Biochemist: Which surface does the binder cover on this ThiF domain containing protein?

The target: MSSPAPKSPEQSEKSKKYDRQLRLWGDHGQKVLENAKVCLINATALGTEILKSIVLPGIGSFTIVDGEKVTDEDIGTNFFIESDSIGMSRAQVTTQNLLELNPDVRGDYIDESVDHVMAHSQDFFDTFSVNFNATV

The 84-residue starting minibinder: NISANPNASPEVRKSTAELFLYVILQIFFENEEREEFDELREEYEELREEFERLVESGGDSAEEFRELAQKTFSLYVRVAMIKL

A model of the two together, with the target as the first chain:
């Protein structure tokens, strides 16, 4: 059992980084957030903004399932997608950009349609606290 | 579409509801001056009270927590849409 004091440098930095929210909900609330696993299906503008709101305070992990490629429509509507991303995997681009917001969060993506994932992995979506299908 | 995981354990269902109650609260705290959230703040208080009631009941309230996780996430999405 490790001593509770002094804290490691990493944990001291997390206390400063999350100071406002720790005052709001305490260590228990932060633990609830850090243990959560969320799946975003389709990285639309709405979906990525919803995910951003839990990535910034330090959700445990997320996975983006999205088989689409970035289009001109995405650039005009999604703050996380820049014009040099046209033709790239939308799941990959949005995952990378969200991870830049908070390096404490774990994230990955699956560059496949939700129908493909469901057909090939019956249990995949059972591993998440929430599955959010963000159709525009 | 919003889906709380129907196969999640009762503990995961409870923590999922709790997660979104915390995230909604943070958004309200950061935007306390914005009156467009006032009706959503009332809905939040109802869900928070339901969560506390279910926790106090102490029983295996797995279906109730699943429904609450769904409701809290739905409210979260609506709050996030107004924040945009």
């Amino acid at each position: 059992m490790s001593s509770p004091a002094p804290k490691s440098p990493e944990q001291s930095e997390k206390s400063k980084k999350y100071d406002r929210q720790l005052r709001l909900w305490g260590d228990h609330g932060q633990k609830v957030l850090e243990n959560a696993k969320v799946c975003l299906i389709n990285a639309t503008a709405l979906g990525t903004e919803i995910l951003k709101s839990i990535v910034l305070p330090g959700i445990g992990s997320f996975t983006i399932v999205d088989g689409e490629k970035v289009t001109d429509e995405d650039i005009g509507t999604n703050f996380f997608i820049e014009s040099d991303s046209i033709g790239m995997s939308r799941a990959q681009v949005t995952t990378q950009n969200l991870l830049e917001l908070n390096p404490d969060v774990r994230g990955d993506y699956i560059d496949e349609s939700v129908d493909h994932v469901m057909a090939h992995s019956q249990d995949f979506f059972d591993t998440f606290s929430v599955n959010f299908n963000a159709t525009v | 579409n919003i889906s709380a995981n129907p196969n999640a354990s009762p503990e995961v269902r409870k923590s999922t509801a709790e997660l979104f109650l915390y995230v909604i609260l943070q958004i309200f705290f950061e935007n306390e001056e914005r009156e467009e959230f006032d009706e959503l703040r009332e809905e939040y208080e109802e869900l928070r009270e339901e969560f506390e009631r279910l926790v106090e009941s102490g029983g295996d309230s797995a279906e109730e927590f699943r429904e609450l996780a769904q409701k809290t996430f739905s409210l979260y999405v609506r709050v996030a849409m107004i924040k945009l």

Structural biologist: A largely hydrophobic helical face, including target L24, W25, L33, I50 and I54, and the neighbouring strand from V130. The binder's first and third helices lie against this surface, and its N-terminal strand pairs with the target's. Every structure and binding outcome here is computed, not measured.

Biochemist: In the first round, do the binder replacements S3H and F20E damage binding?

Structural biologist: They do; predicted binding suffers badly, and no reliable pose emerges. S3 originally pairs with the backbone of target N131, and F20 rests on target V130. Burying a charge there is probably costly, though either replacement could be responsible.

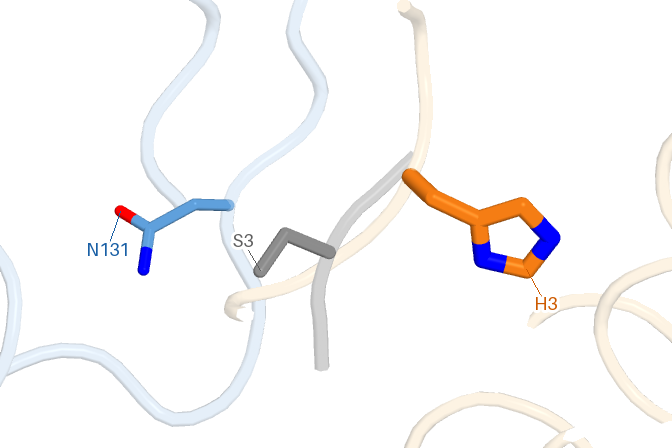
S3H beside target N131, with the old side chain gray, the new one orange and target residues blue. The close-ups each come from a single predicted structure, whose polar contacts are dashed; the text counts only contacts that most of the models share.

Biochemist: Can you tell me whether T16V improves affinity?

Structural biologist: No, predicted affinity drops. The side chain moves from target S129 to V130, while binder N5 loses its backbone bond to S129. Threonine's hydroxyl may suit this polar strand edge better than a methyl.

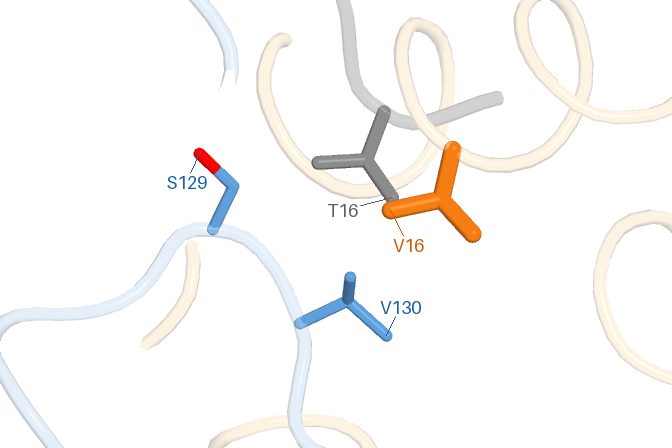
T16V with target S129 and V130.

Biochemist: Would F29D with F73D make binding worse or better?

Structural biologist: Neither, in the prediction. Where F29 only grazes the target, D29 makes a salt bridge to R20 and contacts L24. But D73 gives up the phenylalanine's packing on target V130 and F132. Gain and loss may cancel, and the starting design stays the current lead.

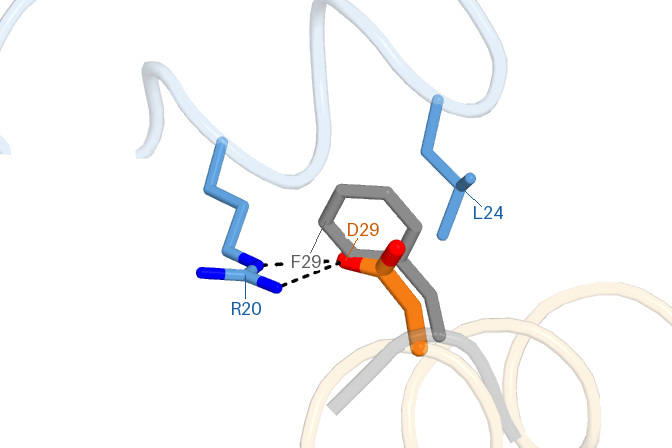
F29D with target R20 and L24.

Biochemist: Suppose E18Y and A80G are introduced. What happens?

Structural biologist: Binding would probably weaken sharply; the model finds no convincing complex. E18's hydrogen bond to target H28 may matter, or glycine may destabilize the third helix, although A80 hardly reaches target I50.

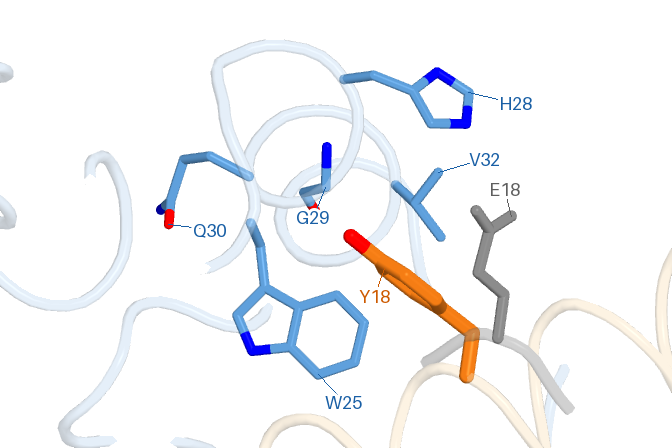
E18Y with target W25, H28, G29, Q30 and V32.

Biochemist: Is E18P with L25W an upgrade over the current lead?

Structural biologist: No, it's a large predicted downgrade, again without a dependable pose. Proline removes E18's bond to target H28 and tends to break helices, while tryptophan may be too bulky where L25 meets target L24.

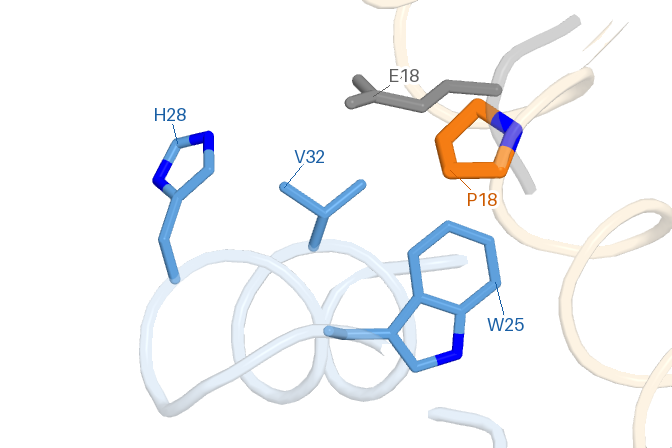
E18P with target W25, H28 and V32.

Biochemist: True or false: N5S with F29A would outperform the current lead.

Structural biologist: True, by a wide predicted margin, and both carry forward. The binder's strand slides two residues along the target's: position 5 now pairs with N131 instead of S129, and position 1 with T135 instead of N133. Binder I2 gains target L46 and I50, and little A29 settles against target L24. Losing N5's side-chain bonds to the backbone of target D126 and F128 may free the strand, but neither replacement is tested alone.

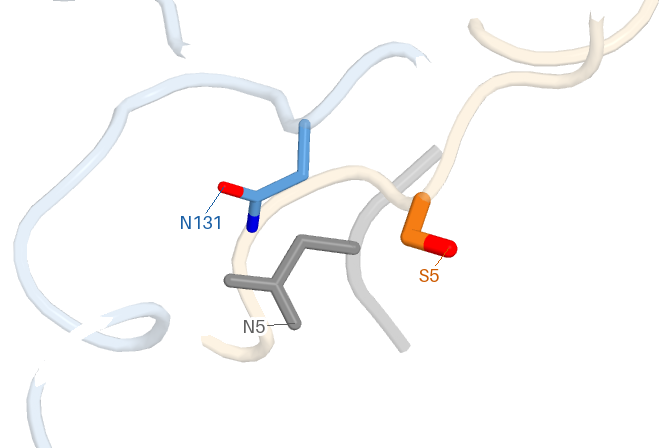
N5S with target N131, the old binder laid onto the new pose.

Biochemist: Does N1S damage binding?

Structural biologist: It does, severely, in the prediction. Serine keeps the backbone pairing with target T135 and even adds hydrogen bonds to it, so the contacts don't explain the drop.

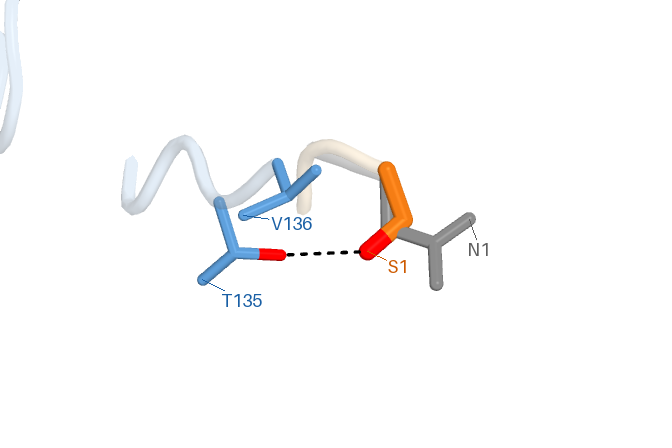
N1S with target T135 and V136.

Biochemist: Does E30D improve affinity?

Structural biologist: Yes, predicted affinity improves, and this becomes the current lead. E30 only brushes target R20, whereas D30 forms a salt bridge with it. The shorter side chain presumably positions the same charge better.

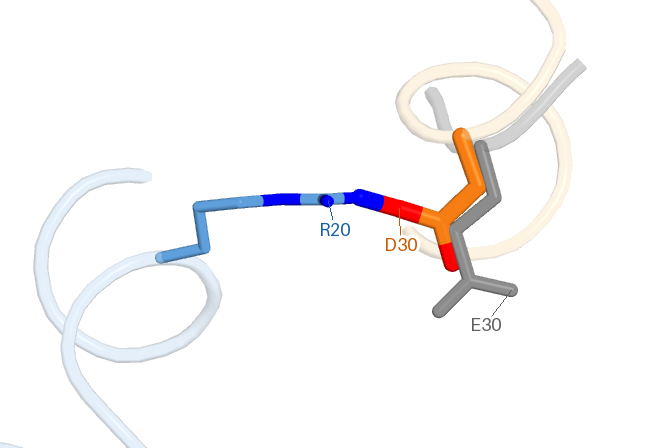
E30D with target R20.

Biochemist: Would N1T with N7L be worse or better?

Structural biologist: Much worse, as modelled. T1 still pairs with target T135. Binder N7, however, has been hydrogen-bonding to the backbone of target D126, F128 and S129, and L7 scarcely reaches S129. Leucine cannot replace the amide's bonds, though position 1 may share the blame.

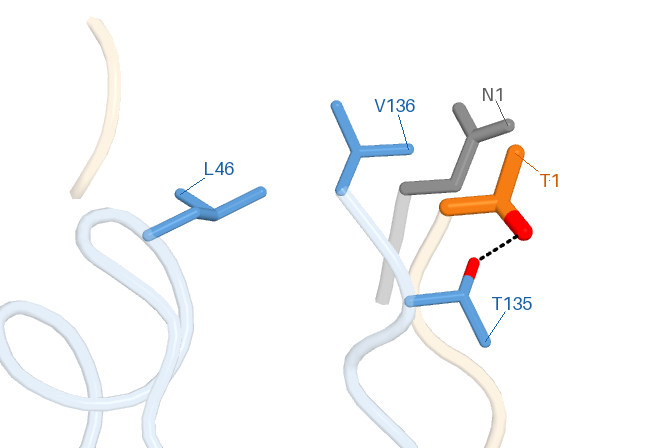
N1T with target L46, T135 and V136.

Biochemist: Suppose we introduce A4I and Q26L?

Structural biologist: Binding would likely improve, so both join the current lead. I4 covers target V130 and F132, where alanine reaches only F132. L26 gives up a hydrogen bond to target Q21, keeps W25 and adds P57. Both plausibly help by burying more hydrophobic surface.

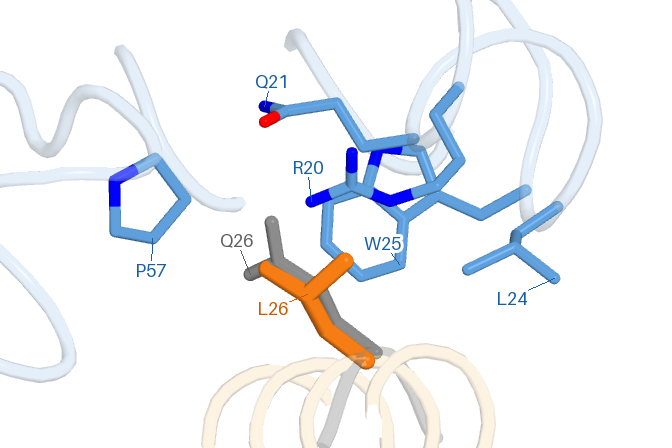
Q26L with target R20, Q21, L24, W25 and P57.

Biochemist: Is S3N with I4Q an upgrade?

Structural biologist: No, a steep predicted downgrade. Polar Q4 abandons target V130 and F132, and position 3 slips from target N133 back to N131. Hydrophobic packing at position 4 may help hold the strand in register.

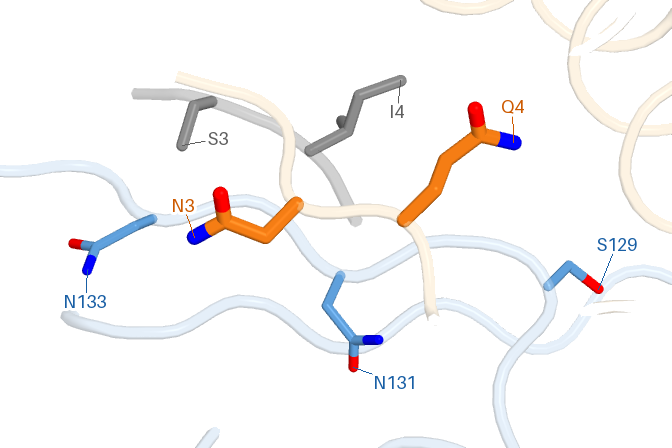
I4Q and S3N with target S129, N131 and N133, the old binder laid onto the new pose.

Biochemist: True or false: N1S, Y76L and V77S together would outperform the current lead.

Structural biologist: True, as predicted, and all three carry forward. S1 keeps the pairing with target T135, and position 77 stays peripheral. L76 retains target I50 but sheds tyrosine's hydrogen bond and its contacts with S53 and I54. Binder M81 gains target L46, and binder K83 forms a salt bridge with target E49, suggesting that the third helix seats better. N1S alone fares poorly earlier, so its effect seems to depend on context.

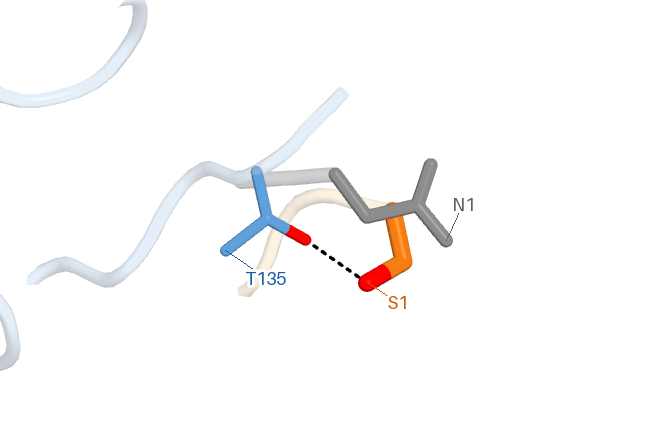
N1S with target T135.

Biochemist: Do N7Y, V23R and L76Q damage binding?

Structural biologist: They do; predicted binding suffers greatly, with no trustworthy pose. N7's amide is gone, a charge replaces V23 against target S53 and I54, and a polar group replaces L76 against target I50. Any of these could be enough.

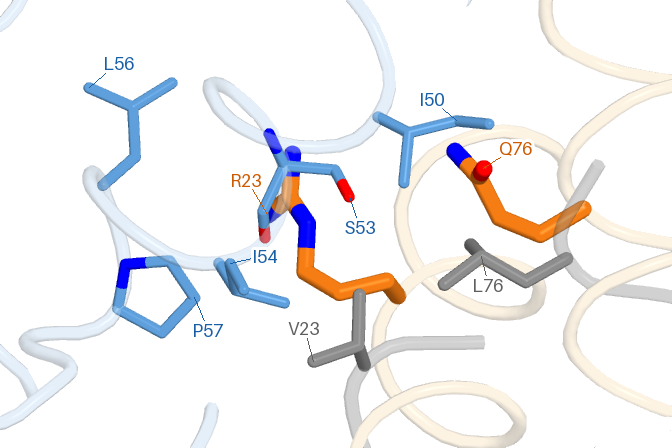
V23R and L76Q with target I50, S53, I54, L56 and P57.

Biochemist: Do I2A, S3K and L19F improve affinity?

Structural biologist: No, predicted affinity falls sharply. F19 reaches beyond target L33 to A36, V38, I54 and I59. But A2 loses isoleucine's hold on target A134, and K3 pairs with N131 instead of N133. The slipped strand may outweigh the extra packing, or phenylalanine may crowd the site.

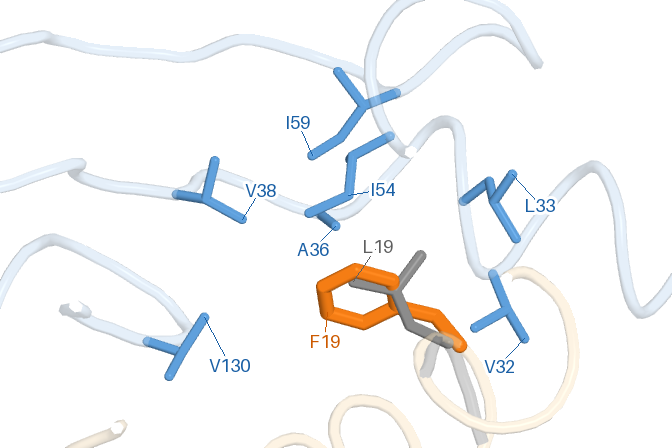
L19F with target V32, L33, A36, V38, I54, I59 and V130.

Biochemist: Would L26A with L76A be worse or better?

Structural biologist: Far worse, by prediction. A26 keeps target W25 but loses Q21, L24 and P57, and A76 hardly reaches I50. The pose shifts and the strand returns to its original register, suggesting that leucine's bulk at one or both sites steadies the binder.

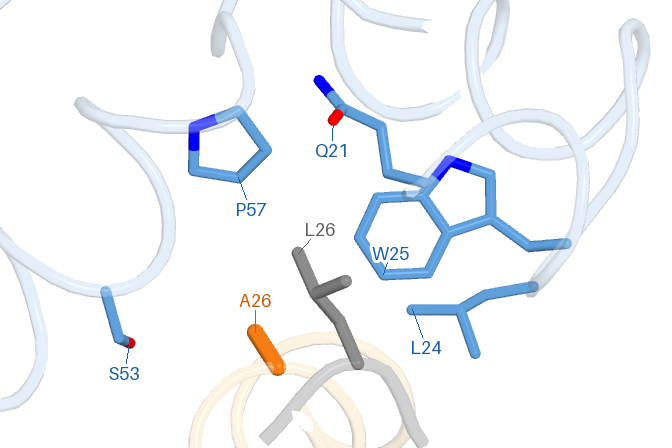
L26A with target Q21, L24, W25, S53 and P57.

Biochemist: Suppose L76A comes with L25H instead?

Structural biologist: Binding would probably weaken greatly. H25 trades target L24 for W25, A76 has no lasting target contact, and binder F20 leaves target V130. Alanine again seems too short for target I50, though it is never tested alone.

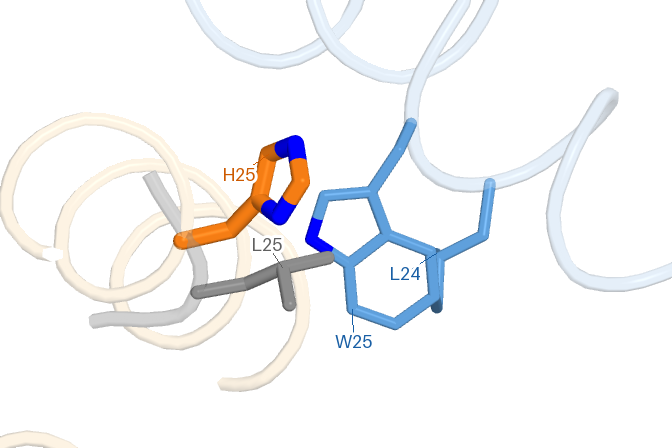
L25H with target L24 and W25.

Biochemist: Is I2F with S15F an upgrade?

Structural biologist: No, a large predicted downgrade. F15 lies against target W25, G29 and V32, where serine only skims V32. But position 2 moves from target A134 to V130, and the strand slips back again. An aromatic ring there may fit the newer register poorly.

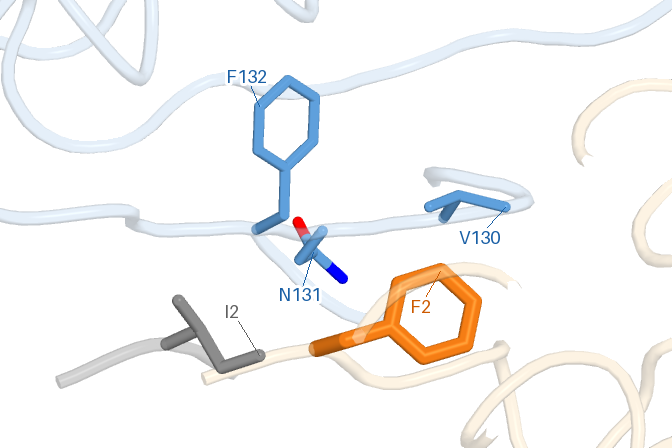
I2F with target V130, N131 and F132, the old binder laid onto the new pose.

Biochemist: Which design is best overall?

Structural biologist: The one from round twelve, carrying N1S, A4I, N5S, Q26L, F29A, E30D, Y76L and V77S. It is predicted to bind far better than the start, with a confidently modelled interface.

Its sequence: SISISPNASPEVRKSTAELFLYVILLIFADNEEREEFDELREEYEELREEFERLVESGGDSAEEFRELAQKTFSLLSRVAMIKL

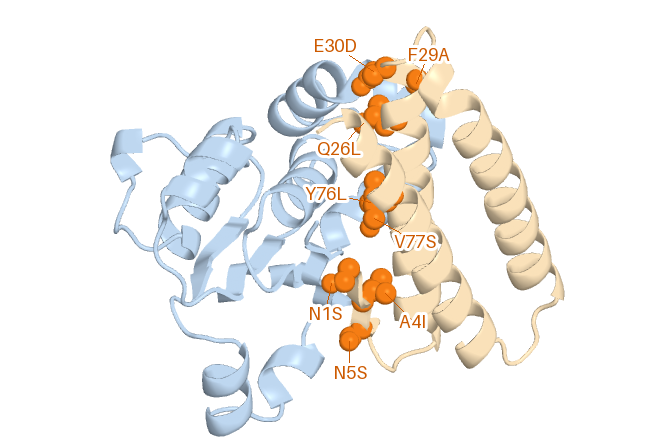
The final complex, with the target pale blue, the binder pale orange and side chains that differ from the start as orange spheres.

Biochemist: So what does this target want from a binder?

Structural biologist: The predictions favor a strand whose positions 1, 3 and 5 pair with target T135, N133 and N131, with isoleucines at 2 and 4 and N7 bonding to the target's backbone. They favor hydrophobic side chains in the middle: binder L19, F20, Y22 and V23 over target L33, V130, W25 and I54, L25 and L26 around target L24 and P57, and F73 and L76 on target I50. Polar partners belong at the rim: binder T16 at target S129, E18 at H28, K83 at E49, and D30, beside a small residue 29, at R20.

They disfavor changes that let the strand slip, charge at 20 or 23, and shrinking the leucines at 26 and 76, although that evidence comes from combined replacements. Extra contacts alone do not guarantee better predicted binding.